# Reading a nanobody's interface with a DUF4974 protein

The starting design is a 116-residue nanobody that lies across the strands and neighbouring loops of a DUF4974 domain-containing protein from Sphingobacteriaceae. All structures and outcomes here are computed, so experiments might show something different.

Target: MKVFNQEEHLSVINAPSTLHPDVMISVFKTNVCSLVDAQSILRFLYKKYPDGMFNFDLEDHDRVFRIAYHQDIISDVVTILKERNFMCEIL

Starting nanobody: QLQLVESGGGLVQAGGSLRLSCTASGSYWYMGWFRQGPGKEREFVAYIISATGNTYYADSVKGRFTISRDNAKNTLYLQMNSLKSEDTAVYYCAAIDAGIEITEVWGKGTRVTVSS

The two are predicted to dock like this:
């Protein structure tokens, strides 16, 4: 799933932001489908990564999860979701 | 749509100071300053994370420039001290929207000229 089409250069999934070379934007397919689970995950992530931006699109077919952070945290995010028995696959 | 309006650019002598302002019309996750000097690529200057207030600076401006904000006015400031001729550039305010979609928003820029 893509946020924007590739021809526009504004929506490059899992690529650095054009604003700063260290800012990473990543998009995941998940099986998180309840508000309670999403809120629990977000609360933990914001405690660990208070500078980050995290959101779920639970109405999306892929249950999309988006992150923005100023360094690569993909492996840790995947681990956090797996430890809570959720699937998380980078798009 | 988040909008950004910069102000405060002008002509200043080397060693002098100038303060830039950027007012945002809405919420952001990240807001900061970038610049593009004559014949150069656009480069990062400084940014702030909305939720934490944490700030980050390019090495070339550390110790000379200070980013700050006034949350009541939704305004970001860049205090530029000890200005050098190489700081001459168009300065852009830029932000990442705090909405569900991650979008980058840019101001129109404000010109800073540092004369010797």
């Amino acid at each position: 799933m893509k946020v924007f089409n590739q021809e526009e250069h504004l929506s490059v999934i899992n690529a650095p932001s054009t604003l700063h070379p260290d800012v990473m934007i990543s998009v995941f397919k998940t099986n998180v489908c309840s508000l309670v689970d999403a809120q629990s995950i977000l609360r933990f992530l914001y405690k660990k990564y208070p500078d980050g931006m995290f959101n779920f699109d639970l109405e999306d077919h892929d249950r999309v999860f988006r992150i923005a952070y100023h360094q690569d945290i993909i492996s840790d995010v995947v681990t956090i979701l797996k430890e809570r028995n959720f699937m998380c696959e980078i798009l | 749509q988040l909008q950004l309006v910069e102000s405060g650019g002008g002509l200043v002598q080397a060693g002098g100071s100038l303060r830039l302002s950027c007012t945002a019309s809405g919420s952001y996750w990240y807001m900061g300053w970038f610049r593009q000097g004559p014949g150069k690529e656009r480069e990062f200057v400084a940014y702030i994370i909305s939720a934490t207030g944490n700030t980050y600076y390019a090495d070339s401006v550390k110790g000379r420039f200070t980013i700050s904000r006034d949350n009541a006015k939704n305004t970001l400031y860049l205090q530029m001290n000890s200005l050098k001729s190489e700081d001459t550039a168009v300065y852009y305010c830029a932000a990442i929207d705090a909405g569900i979609e991650i979008t980058e928003v840019w101001g129109k820029g404000t010109r800073v000229t540092v004369s010797s």

Numbering runs sequentially along each chain, without an antibody scheme. The binder's Trp29 and Ile102 rest against the strands, while its Tyr30, Phe34, Ile96 and Trp106 surround target Leu19. Binder Thr52, Asn54 and Tyr56 hydrogen-bond to target Asp51, and binder Glu104 to target Ser17 and Thr18.

## Leucine in place of Ile96

Ile96 touches target Leu19. Would leucine improve our design? No, it is a predicted setback. The mutant has no reliable pose, though the result suggests that side-chain branching matters here.

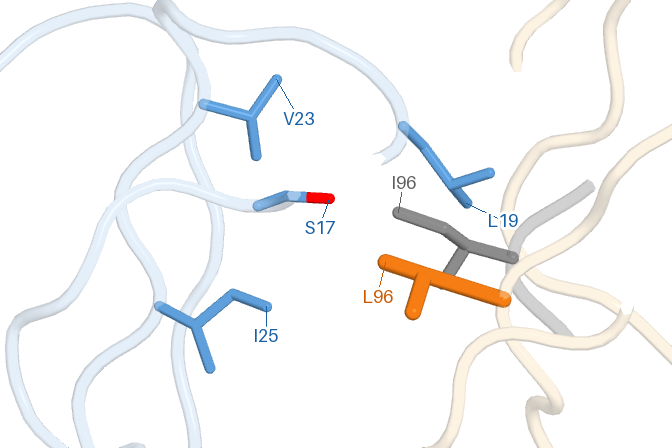
Leucine (orange) in place of Ile96 (gray), with target Leu19 and Ile25 (blue). Only one of the repeated predictions is pictured each time, with dashes for its possible hydrogen bonds; the text goes by what most predictions agree on, which may be fewer bonds.

## Tyrosine in place of Trp29

Trp29 contacts target Val23, Asp51, Gly52, Met53, Ala68 and Tyr69, and hydrogen-bonds to Asp51's backbone. What does tyrosine do to affinity? Predicted affinity decreases. No dependable pose emerges; perhaps the smaller ring covers this patch less well.

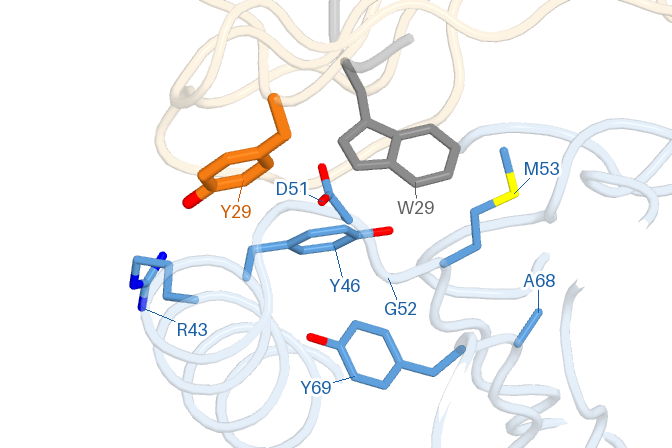
Tyrosine in place of Trp29, with target Asp51, Met53 and Tyr69.

## Phenylalanine in place of Tyr56

Tyr56 hydrogen-bonds to target Asp51 and His70 and leans on the latter. How does binding shift with phenylalanine, if at all? Predicted binding stays about level. The ring still meets His70, so the hydroxyl's bonds seem dispensable. We keep the starting design.

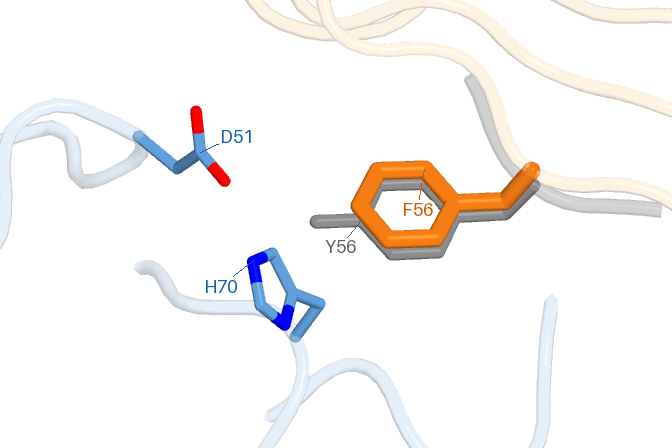
Phenylalanine in place of Tyr56, with target Asp51 and His70.

## Methionine in place of Ile102

Ile102 sits against target Ile25, Met53 and Arg66. Is methionine a help or a liability? It improves predicted binding and is carried forward. It keeps those partners and adds target Ile67 and Ala68, probably because its flexible chain reaches farther across the strands.

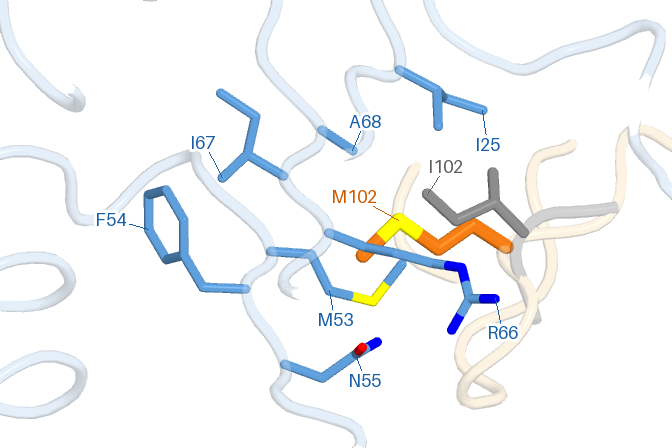
Methionine in place of Ile102, with target Ile25, Met53 and Ala68.

## Arginine in place of Trp29

Trp29 covers the patch around target Met53. True or false: arginine would favor binding? False; it is predicted to disfavor binding strongly. The pose is uncertain, but a charged, flexible chain seems a poor substitute for a broad ring.

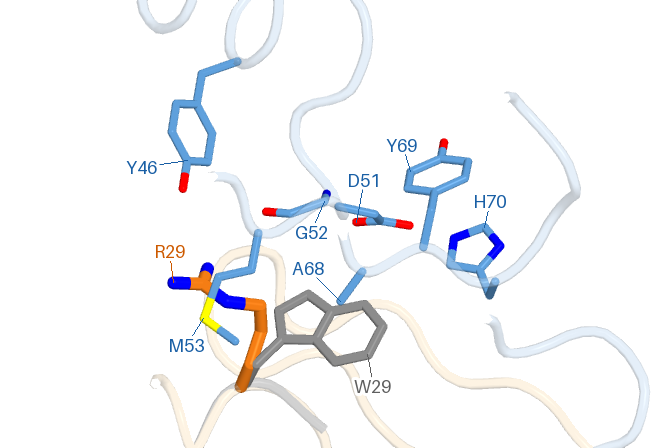
Arginine in place of Trp29, overlaid on the earlier pose, with target Asp51 and Met53.

## Tyrosine in place of Trp29, arginine in place of Glu101

Trp29 bonds to target Asp51's backbone, while Glu101 has no steady partner. Would this mutant improve on the running best? No, it is a large predicted setback, with no trustworthy pose. Tyrosine hurts alone, but arginine's share is unknown.

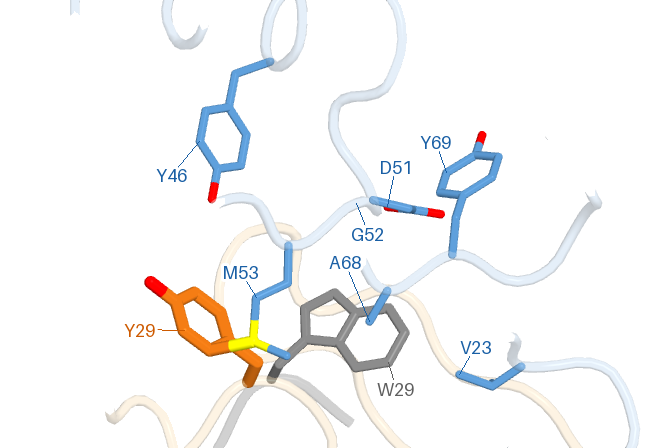
Tyrosine in place of Trp29, with target Val23, Met53 and Ala68.

## Leucine in place of Tyr30

Tyr30 touches target Leu19 and Val23. How does leucine affect affinity? Computed affinity increases, giving a new running best. Leu30 keeps only the Val23 contact, while binder Glu104 gains hydrogen bonds to the backbone of target Thr18 and Leu19. Less bulk may let that loop settle closer.

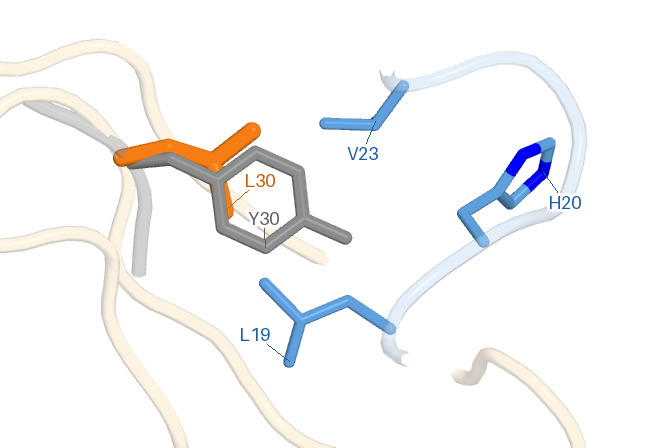
Leucine in place of Tyr30, with target Leu19 and Val23.

## Arginine in place of Ile49

Ile49 rests against target Asp51 and His70. Which way, if any, does arginine move binding? Sharply downward, in the prediction, and no clear pose forms. Despite the acidic neighbour, there may be too little room for arginine.

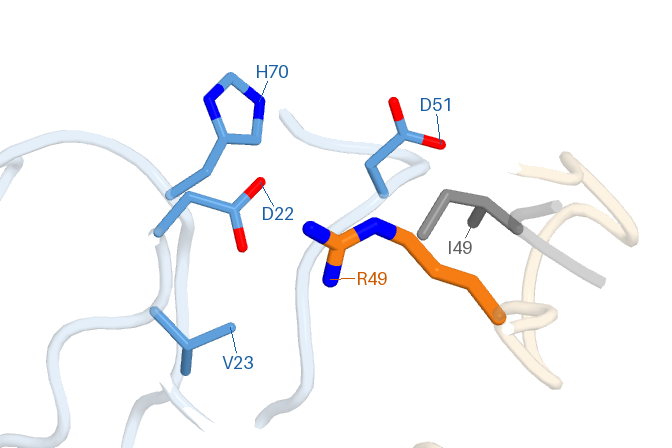
Arginine in place of Ile49, with target Asp51 and His70.

## Tyrosine in place of Trp29, leucine in place of Ile100

Trp29 fills its patch around target Met53; Ile100 touches target Asp57 and bonds through its backbone to target Asn55. Do these swaps help or hurt? They are a serious predicted liability. Both new residues make hydrogen bonds, but Tyr29 misses target Val23 and Tyr69, and binder Glu101 loses a salt bridge to target Arg66. Reduced coverage plausibly contributes.

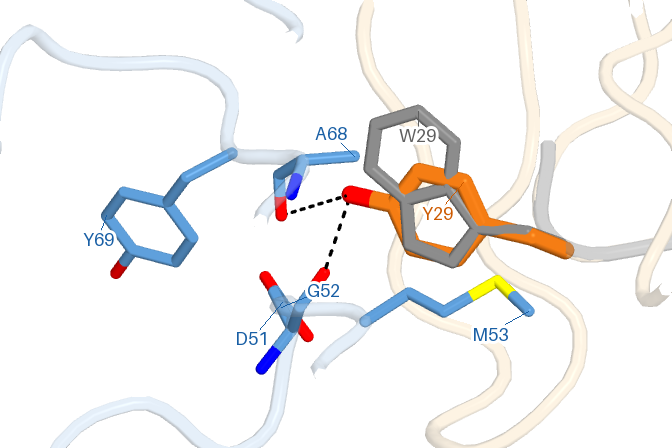
Tyrosine in place of Trp29, the old binder overlaid on the new pose, with target Met53 and Ala68.

## Phenylalanine in place of Ile96

Ile96 now touches target Leu19 and Ile25. True or false: phenylalanine would favor binding? False; modelled binding is far worse. The mutant cannot be placed reliably, but as with leucine, shape may matter more than hydrophobicity.

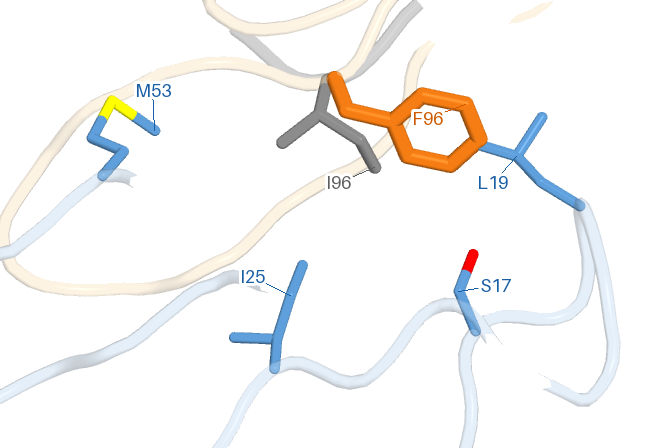
Phenylalanine in place of Ile96, overlaid on the earlier pose, with target Leu19 and Ile25.

## Alanine in place of Ser50, arginine in place of Ala51

Neither old residue contacts the target steadily. Would this mutant improve on the running best? Yes, it is a predicted improvement, and both swaps are kept. Arg51 meets target Tyr46 and hydrogen-bonds to target Pro50's backbone. Ala50 has no steady partner but might shape the binder's loop, so either swap could be responsible.

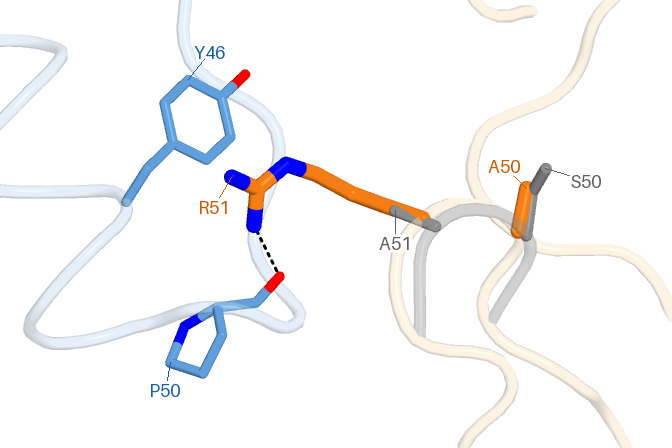
Alanine and arginine in place of Ser50 and Ala51, with target Tyr46 and Pro50.

## Leucine in place of Ile96, glutamate in place of Asp97

Ile96 contacts target Leu19 and Ile25; Asp97 grazes target Met53. What happens to affinity with both swaps? Predicted affinity falls steeply. Leu96 keeps both partners, Glu97 has no steady one, and the backbone bond to target Asn55 moves from binder Ile100 to Gly99, suggesting a disturbed loop.

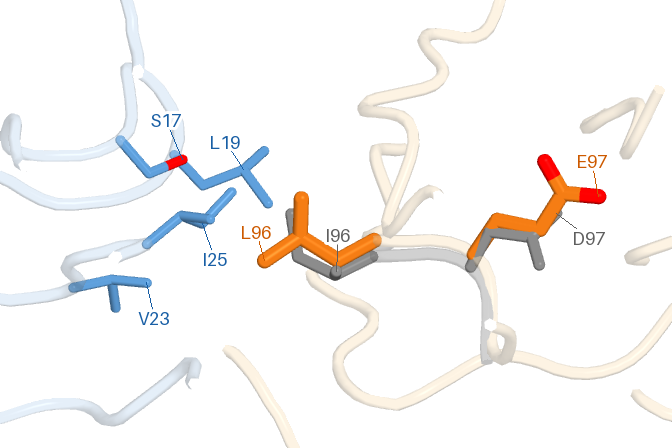
Leucine and glutamate in place of Ile96 and Asp97, with target Leu19 and Ile25.

## Tryptophan in place of Arg51, phenylalanine in place of Tyr56

Arg51 engages target Tyr46 and Pro50; Tyr56 bonds to target Asp51 and His70. Does binding shift with this pair? Predicted binding drops a long way, leaving the pose unresolved. Phenylalanine alone is neutral in the starting design, so suspicion falls on tryptophan.

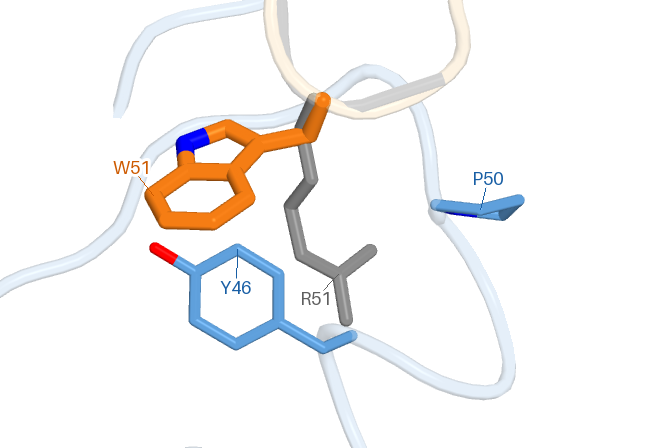
Tryptophan in place of Arg51, overlaid on the earlier pose, with target Tyr46 and Pro50.

## Asparagine in place of Arg51

Arg51 reaches target Tyr46 and Pro50. Is asparagine an asset or a liability? Neither; it is predicted to be roughly neutral, and arginine stays. Asn51 only brushes target Tyr46, Pro50 and Gly52, so arginine's contacts appear inessential.

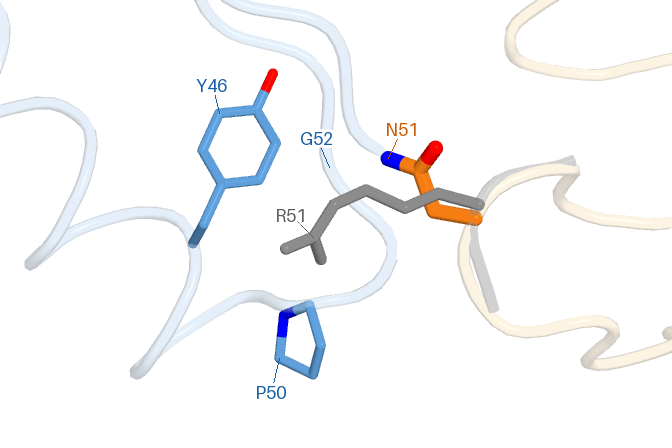
Asparagine in place of Arg51, with target Tyr46, Pro50 and Gly52.

## Tryptophan in place of Asp97, glutamine in place of Glu101

Asp97 skims target Met53, and Glu101 forms a salt bridge with target Arg66. True or false: these swaps would favor binding? False; expected binding is much weaker. Trp97 finds no steady partner, and Gln101 hardly reaches Arg66. The lost charge pair may matter, as may the added bulk.

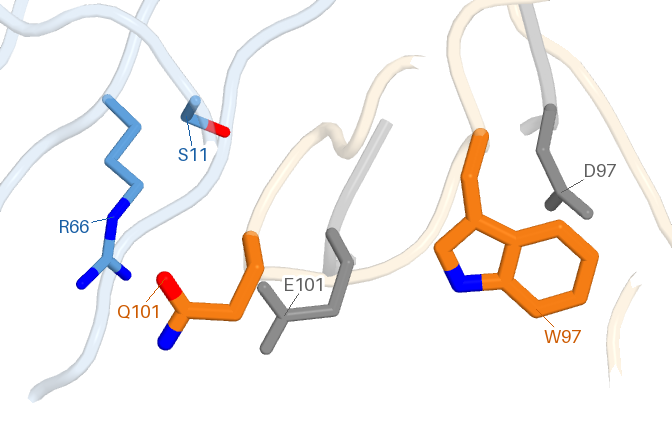
Tryptophan and glutamine in place of Asp97 and Glu101, with target Ser11 and Arg66.

## Aspartate in place of Leu30

Leu30 lies against target Val23. Would aspartate improve the running best? No, it is a major predicted setback. No convincing pose appears; burying a charge beside valine is probably costly.

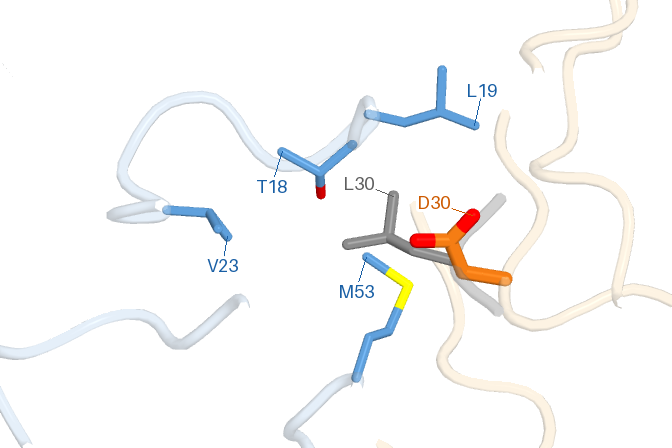
Aspartate in place of Leu30, with target Leu19 and Val23.

## Isoleucine in place of Leu30, aspartate in place of Ala95

Leu30 meets target Val23, and Ala95 just reaches target Leu19. How does affinity respond to both swaps? Computed affinity decreases greatly. Without a settled pose, altered branching and a charge near Leu19 both remain possible causes.

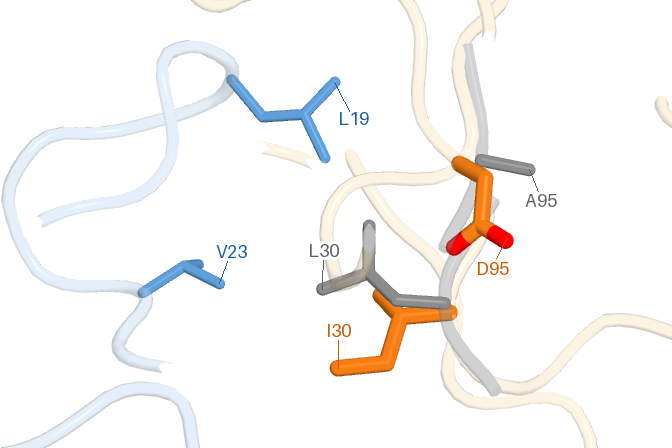
Isoleucine and aspartate in place of Leu30 and Ala95, overlaid on the earlier pose, with target Leu19 and Val23.

## Tryptophan in place of Arg51

Arg51 touches target Tyr46 and bonds to target Pro50. How does binding shift, if at all, with tryptophan alone? It is predicted to shift far downward. The nanobody moves, with Trp51 against target Met53 and bonded to target Gly52's backbone. The bulky ring may pull the binder out of its better fit.

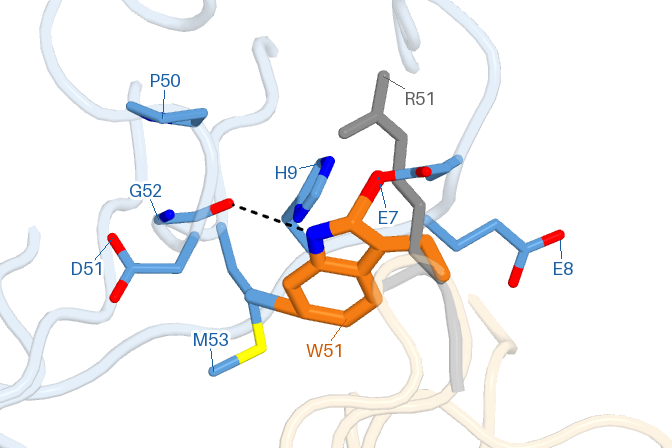
Tryptophan in place of Arg51, the old binder overlaid on the new pose, with target Gly52 and Met53.

## The best design and what this target wants

The best design carries leucine in place of Tyr30, alanine in place of Ser50, arginine in place of Ala51 and methionine in place of Ile102. Its predicted binding is far better than the start's, with moderate confidence in the modelled interface.

Final nanobody: QLQLVESGGGLVQAGGSLRLSCTASGSYWLMGWFRQGPGKEREFVAYIIARTGNTYYADSVKGRFTISRDNAKNTLYLQMNSLKSEDTAVYYCAAIDAGIEMTEVWGKGTRVTVSS

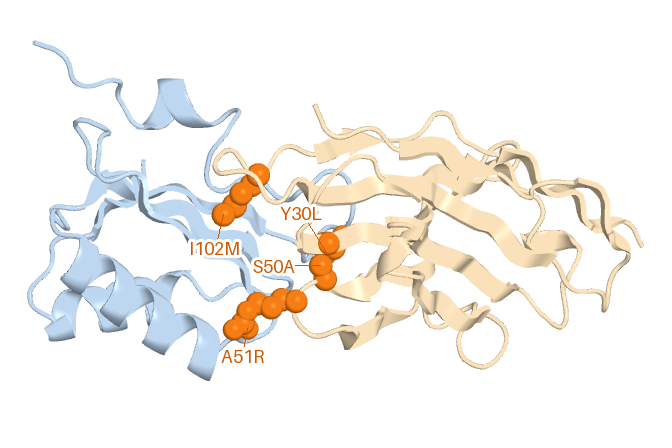
The final complex, target pale blue and binder pale orange, with side chains that differ from the start as orange spheres.

The predictions favor closely fitted hydrophobic side chains on the binder: tryptophan at 29 over target Met53 and Tyr69, leucine at 30 against target Val23, isoleucine at 96 beside target Leu19 and Ile25, and methionine at 102 across the strands.

Around these, the favored design keeps polar links from binder Thr52 and Asn54 to target Asp51, from binder Glu104 to the target's Ser17–Leu19 loop, and from binder Glu101 to target Arg66, though none is tested alone. Binder position 51 accepts arginine or asparagine, and 56 appears not to need its hydroxyl.

The predictions argue against tyrosine or arginine at binder position 29, aspartate at 30, arginine at 49, tryptophan at 51, and leucine or phenylalanine at 96.